Engineer: The target is a bacterial ferredoxin family protein: MKEWRGIPREEIDWCPTIDVEKCSGCRACVEFCPNDVLDFDEAAGKARVKNPFNCVVECRACAKLCPVDAIDFPDEKKFTSFIKEKLARKGEK

The starting nanobody, numbered sequentially along its chain, is: QLQLVESGGGLVQAGGSMRLSCAASRNIINYTVGWHRQAPGKQRELVAKIIYEYTKYADSVKGRFTISRDNTKNTVYLQMNSLKVEDTAVYYCAAWDLYYLSDYWGQGTQVTVSS

The predicted pose of the binder on its target:
């Protein structure tokens, strides 16, 4: 089981979300990501999340790449608070 | 504001089956959605969750419970087979917004498994 800072990766909800209404179907994000996080839904003509837990925690590269700003990631302040709570439950951290 | 309403709970004999439903007030495609349960005197525990196409189960329910969802109905299901007395608990539907990481909870539905 993969871990990030001592927390099981599957307990960390860091992954892209896709606004399908904005997505143009250009495939840039799917072709860019080296971690197989995204694939292309041929029937819808849109990108979709395939393997959310393959996303590198705190990576946002596909959002920066998207020309129509269809991809978001967790809010930075909320994510920081979420991680602080997880570390506190595991002891001193 | 997302609202979650559970249904399908009740009394069932050990070895039986039951299906819980959780109706959401809006589209939940960009949420982690799952079921938690709390038996009397115990801490609430994750039973199953679904995020996009990934599912995860507590070890105690693997092979017996199945989580699924129907995005066209904004509904999440928990199929519970081969029920045991230790499955007796209040079952809560929960959803976590993947952007704000805020959680939403239903009111809970009682599942009672009699021997």
């Amino acid at each position: 089981m993969k871990e990030w800072r001592g927390i099981p990766r599957e307990e960390i909800d860091w992954c892209p979300t896709i606004d399908v209404e904005k997505c143009s179907g250009c495939r840039a994000c799917v072709e860019f990501c080296p971690n197989d996080v995204l694939d292309f839904d041929e029937a819808a003509g849109k990108a979709r999340v395939k393997n959310p837990f393959n996303c590198v925690v705190e990576c946002r590269a596909c959002a920066k790449l998207c020309p129509v700003d269809a991809i978001d990631f967790p809010d930075e302040k909320k994510f920081t608070s979420f991680i602080k709570e997880k570390l506190a439950r595991k002891g001193e951290k | 504001q997302l609202q979650l309403v559970e249904s399908g709970g009740g009394l069932v004999q050990a070895g039986g089956s039951m299906r819980l439903s959780c109706a959401a007030s809006r589209n939940i495609i960009n949420y982690t959605v799952g079921w938690h349960r709390q038996a009397p005197g115990k801490q609430r525990e994750l039973v199953a969750k679904i995020i996009y196409e990934y599912t995860k189960y507590a070890d105690s329910v693997k092979g017996r419970f199945t989580i699924s969802r129907d995005n066209t109905k904004n509904t999440v299901y928990l199929q519970m087979n081969s029920l045991k007395v230790e499955d007796t608990a209040v079952y809560y539907c929960a959803a976590w917004d993947l952007y704000y990481l805020s959680d939403y909870w239903g009111q809970g539905t009682q599942v009672t498994v009699s021997s």

Analyst: All structures and binding effects here are model predictions, so experiments might show something different.

Engineer: I'd welcome your opinion on whether Y54T, in the binder's CDR2, pushes affinity up or down.

Analyst: Neither direction, the predictions suggest. Threonine rests against target P52 and F53 just as tyrosine does, so the ring seems dispensable. Binder T32 gains a hydrogen bond to target D13, but the parent sequence stays unchanged.

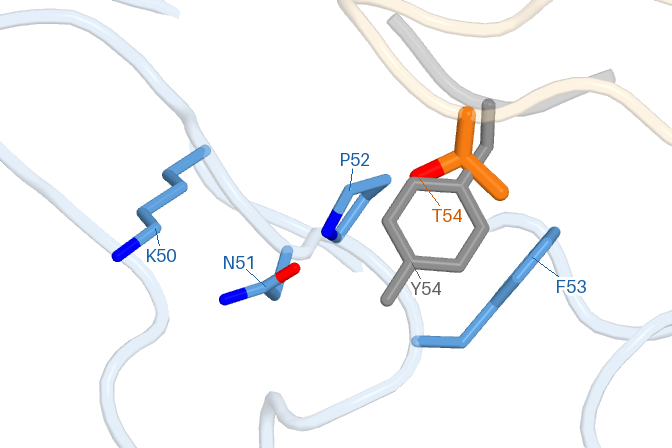
Y54T near target P52 and F53, with the old side chain gray, the new one orange and target residues blue. These views use one predicted model apiece and draw its polar contacts as dashes; the description keeps to bonds found in a majority of the models.

Engineer: Does the nanobody bind better with L98V in CDR3?

Analyst: No, it is predicted to bind far worse. Leucine contacts target D13, C15 and T17, while the valine candidate has no reliable placement. The shorter side chain may not reach that patch.

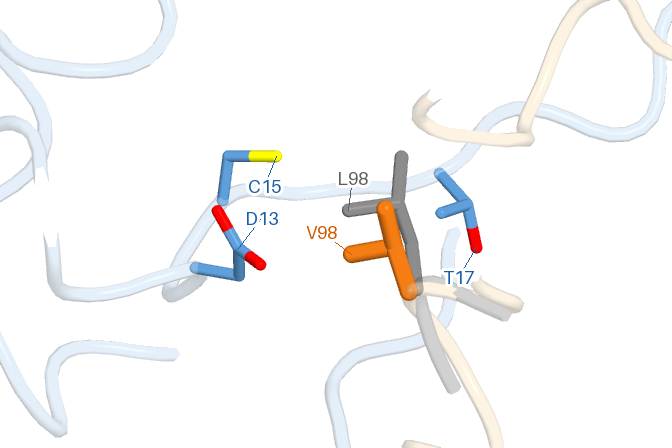
L98V with target D13, C15 and T17.

Engineer: Would Y52W in CDR2 hurt the binder's grip?

Analyst: Yes, predicted binding weakens sharply. Tyrosine hydrogen-bonds to the backbone of target P16 and lies against V49 and P52. Tryptophan yields no convincing complex, perhaps because it is bulkier and lacks the hydroxyl.

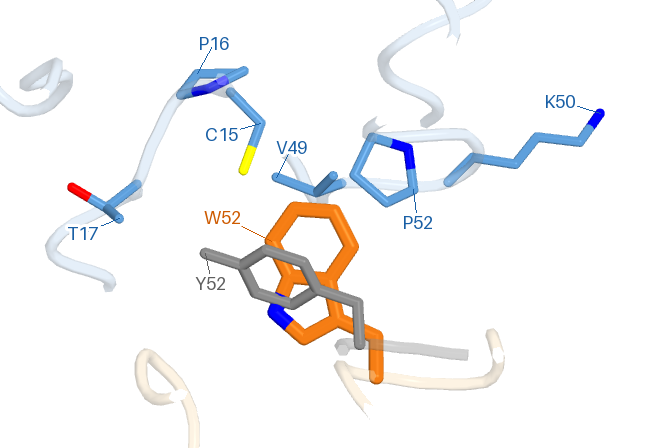
Y52W laid onto the earlier pose, with target P16, V49 and P52.

Engineer: Does Y100E in CDR3 move affinity up or down?

Analyst: Down, in the model. Tyrosine only grazes target K78, yet with glutamate the binder's position becomes uncertain. That faint contact doesn't explain the loss.

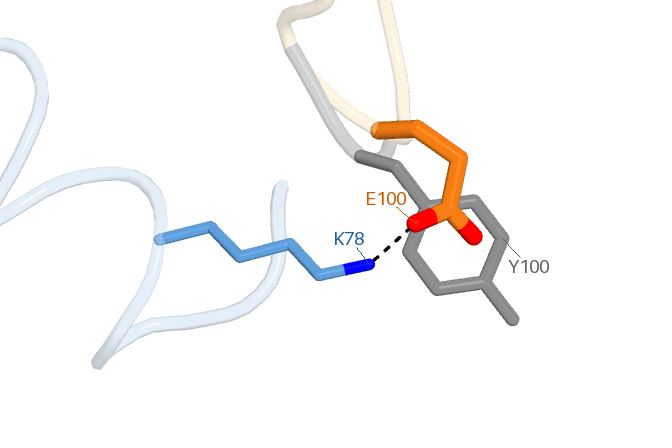
Y100E with target K78.

Engineer: Is binding better with N30D in CDR1?

Analyst: No, it is computed to be far worse. Asparagine sits against target T17, and aspartate leaves no dependable binding arrangement. Their shapes are similar, so the added charge or lost amide may be responsible.

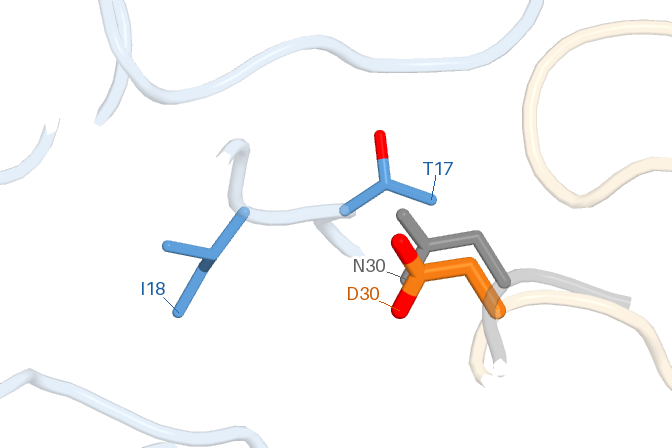
N30D laid onto the earlier pose, with target T17 and I18.

Engineer: Would I51Y in CDR2 loosen the binder's hold?

Analyst: Yes, a large loss is predicted. Isoleucine nestles against target P52 and F53, whereas the tyrosine candidate cannot be placed with confidence. There is probably too little room for its ring.

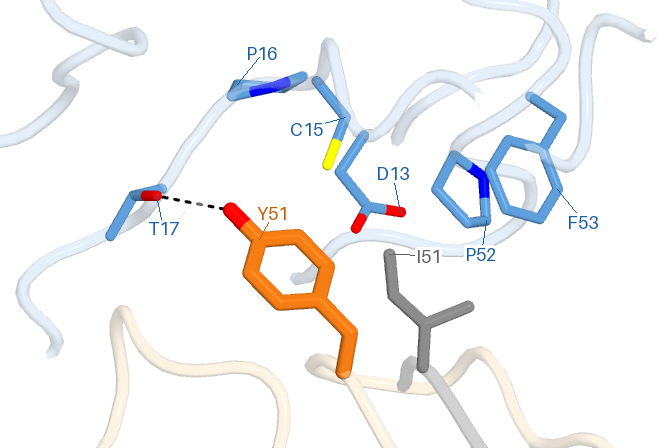
I51Y with target P52, F53 and nearby residues.

Engineer: Which way does Y99L in CDR3 push affinity?

Analyst: Up, by prediction. Tyrosine contacts target D72 and makes a backbone-to-backbone hydrogen bond with D75. Leucine lacks that bond here but touches both D72 and F73, so a better hydrophobic fit may compensate. Y99L enters the parent sequence.

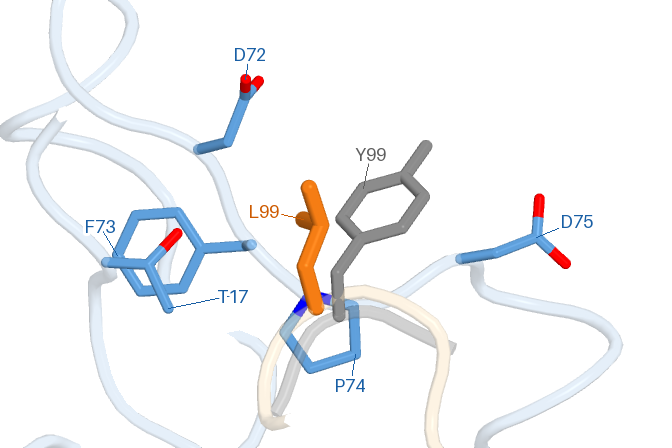
Y99L with target D72, F73 and D75.

Engineer: Does the nanobody bind better with T32Y in CDR1?

Analyst: No, modelled binding is worse. Threonine brushes target D13, while tyrosine leans on target F53. Hydrogen bonds form elsewhere, to target D13 and D75, but binder L98 loses its packing against D13 and C15. The ring may disturb the neighboring fit.

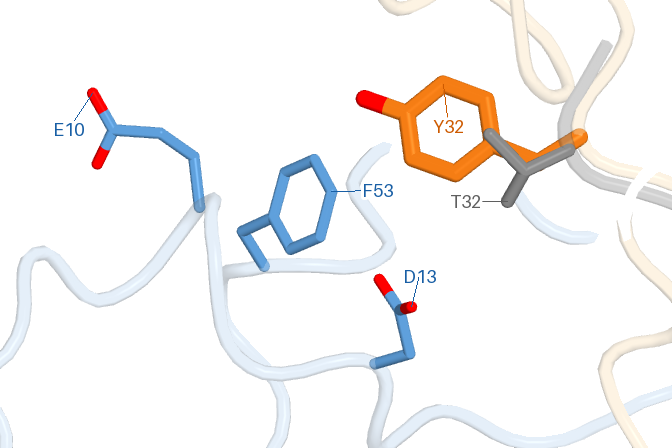
T32Y with target E10, D13 and F53.

Engineer: Would T32N hurt the grip?

Analyst: No, it is expected to improve it. Asparagine also only skims target D13, but binder W96 gains a hydrogen bond to that aspartate, while binder L98 loses target C15. The benefit may be indirect. T32N joins Y99L in the parent sequence.

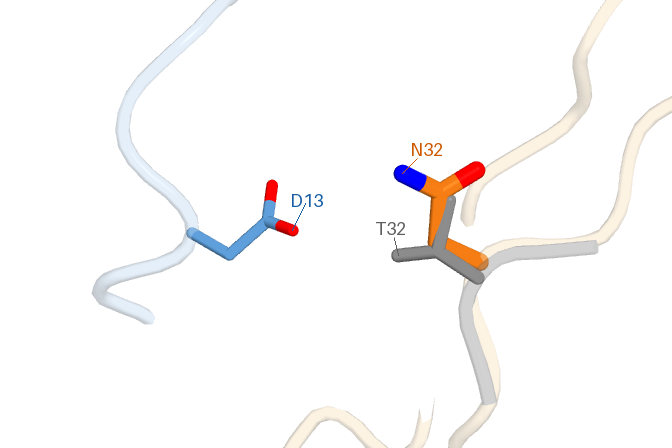
T32N with target D13.

Engineer: Does W96R in CDR3 send affinity up or down?

Analyst: Up, by a large predicted margin. Tryptophan hydrogen-bonds to target D13 and contacts F82. Arginine keeps the F82 contact and forms a salt bridge with D13, probably the main gain, since it pairs opposite charges while retaining a long chain for packing.

Binder N32, L99 and Y100 also gain packing against target D13, T17 and D75 respectively, though binder L101 loses target P74. W96R is carried into the parent sequence.

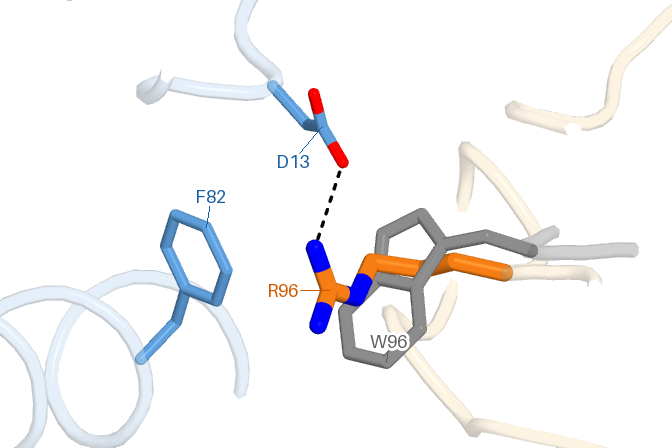
W96R with target D13 and F82.

Engineer: Is binding better with R96Y?

Analyst: No, far worse in the model. Tyrosine still touches target D13 and F82 but cannot form the salt bridge, and binder L99 and Y100 lose contacts with target D75. Both aromatic residues trail arginine, suggesting that the charge matters.

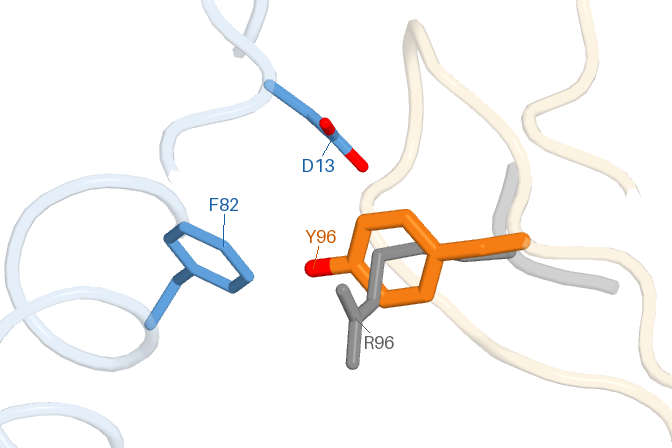
R96Y with target D13 and F82.

Engineer: Would L101K in CDR3 weaken the binder's hold?

Analyst: Yes, predicted binding falls steeply. Leucine lies against F79 and F82 on a target helix, while lysine hardly reaches target K78. Binder Y100 gains contacts, but binder I51 and Y54 lose target P52. The phenylalanines probably need a nonpolar partner.

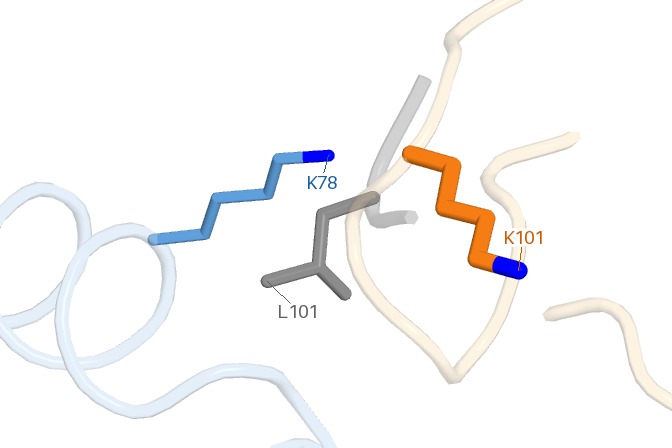
L101K with target K78, the old binder laid onto the new pose.

Engineer: What is your view of L98E: affinity up or down?

Analyst: Far down, as computed. Leucine contacts target D13 and T17. Glutamate loses T17 and puts its negative charge beside D13, which likely repels it. Binder N32 also stops packing against that aspartate.

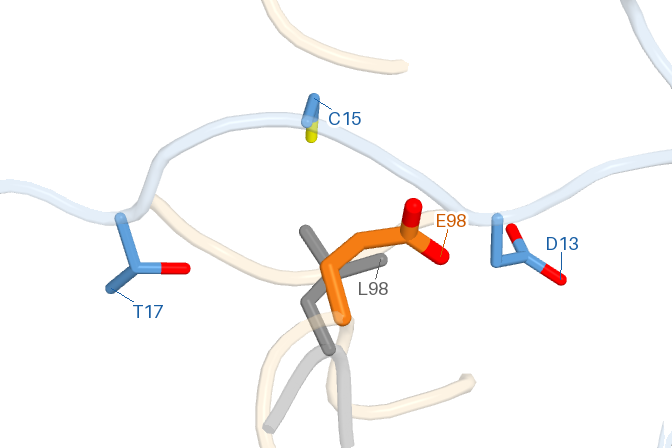
L98E with target D13, C15 and T17.

Engineer: Does the K56H substitution in CDR2 improve binding?

Analyst: No, predicted binding is about the same. Lysine forms a salt bridge with target E10, while histidine makes no lasting contact, so that bridge appears to contribute little. The parent sequence keeps K56.

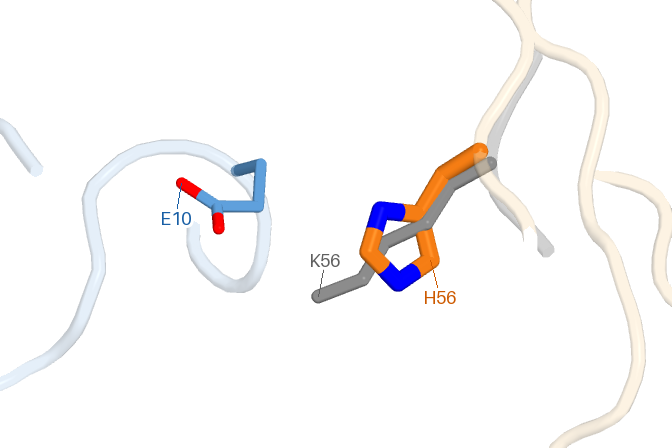
K56H with target E10.

Engineer: Would N30F hurt the grip?

Analyst: Yes, it is expected to weaken it greatly. Asparagine rests on target T17, but phenylalanine gives no trustworthy placement. Taken with N30D, this suggests the site prefers a small, neutral, polar side chain.

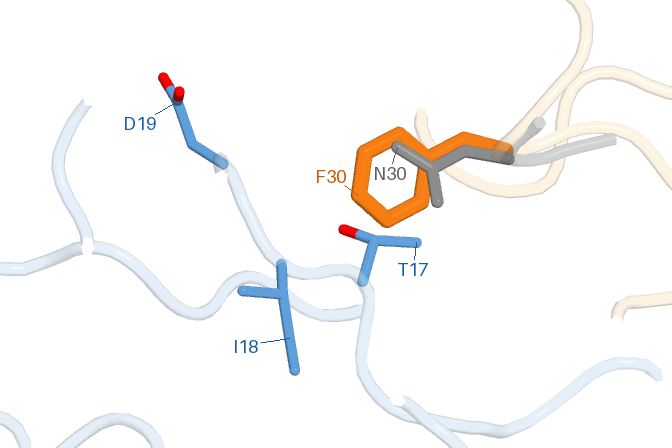
N30F laid onto the earlier pose, with target T17, I18 and D19.

Engineer: Does Y54W raise or lower affinity?

Analyst: Neither, it seems from the model. Tryptophan keeps the contacts with target P52 and F53 and adds E10, with no clear benefit. The position appears tolerant of size, and the parent sequence retains Y54.

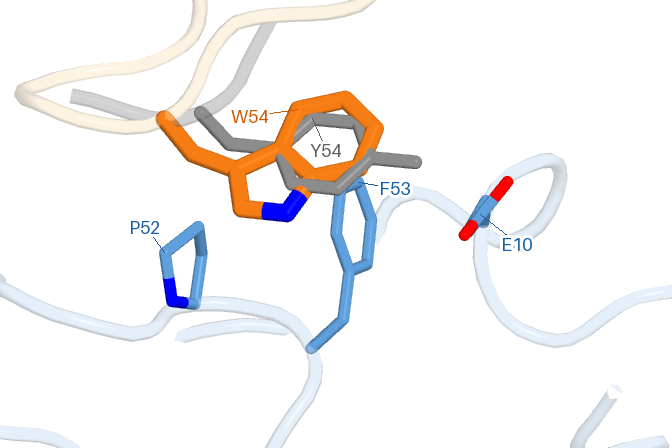
Y54W with target E10, P52 and F53.

Engineer: Does the nanobody bind better with N32S?

Analyst: No, it is predicted to bind worse. In the parent sequence, N32 now hydrogen-bonds to target D13 and packs against it. Serine scarcely touches D13, probably being too short, and a new salt bridge from binder K49 to that aspartate doesn't make up the difference.

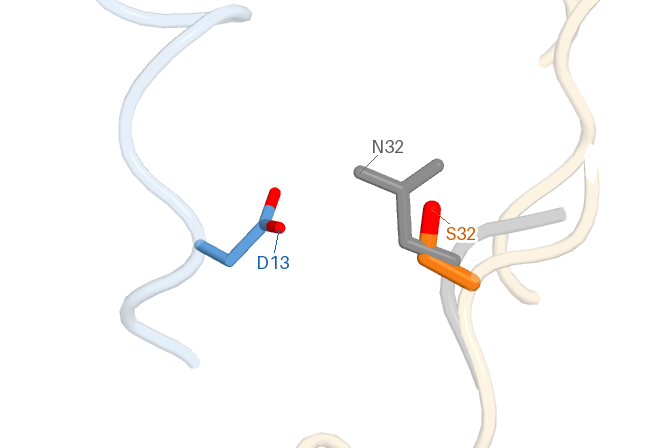
N32S with target D13.

Engineer: Would L101R loosen the binder's hold?

Analyst: Yes, modelled binding is much weaker. Arginine gives up target F79 and F82 for a glancing contact with K78, and binder I51 loses target P52. As with lysine, a charged side chain seems ill suited to this aromatic patch.

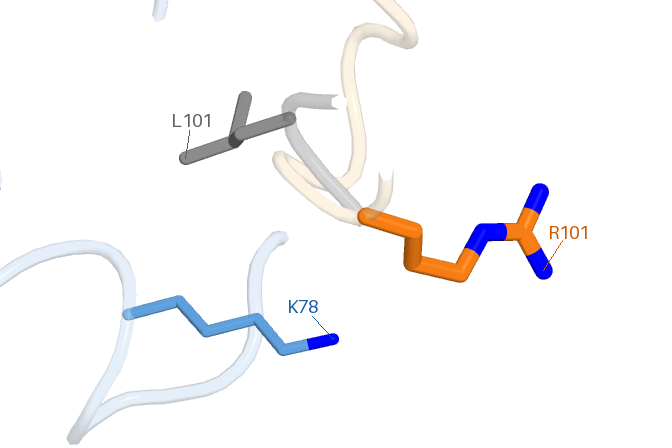
L101R with target K78, the old binder laid onto the new pose.

Engineer: Which candidate is best overall?

Analyst: T32N/W96R/Y99L, which has a confidently modelled interface and is predicted to bind far better than the start: QLQLVESGGGLVQAGGSMRLSCAASRNIINYNVGWHRQAPGKQRELVAKIIYEYTKYADSVKGRFTISRDNTKNTVYLQMNSLKVEDTAVYYCAARDLLYLSDYWGQGTQVTVSS

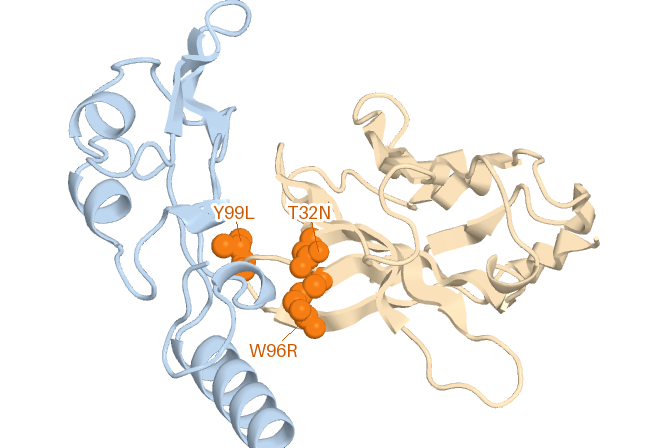
The whole final complex, with the target pale blue, the binder pale orange and the T32N/W96R/Y99L side chains as orange spheres.

Engineer: What does this target want from a binder?

Analyst: The predictions favor meeting target D13 with a positive charge from binder R96 and a hydrogen-bonding amide from N32. They also favor leucines in CDR3: L98 against target D13 and T17, L99 against target T17, D72 and F73, and L101 against target F79 and F82. Binder I51 and Y52 are best kept around target P52, as are binder N30 beside target T17 and binder Y100 beside target D75. Binder positions 54 and 56 look more forgiving.

On the binder, the predictions argue against acidic residues at 30, 98 and 100, positive charge at 101, bulkier rings at 30, 32, 51 and 52, aromatics in place of R96, and shortening N32 or L98.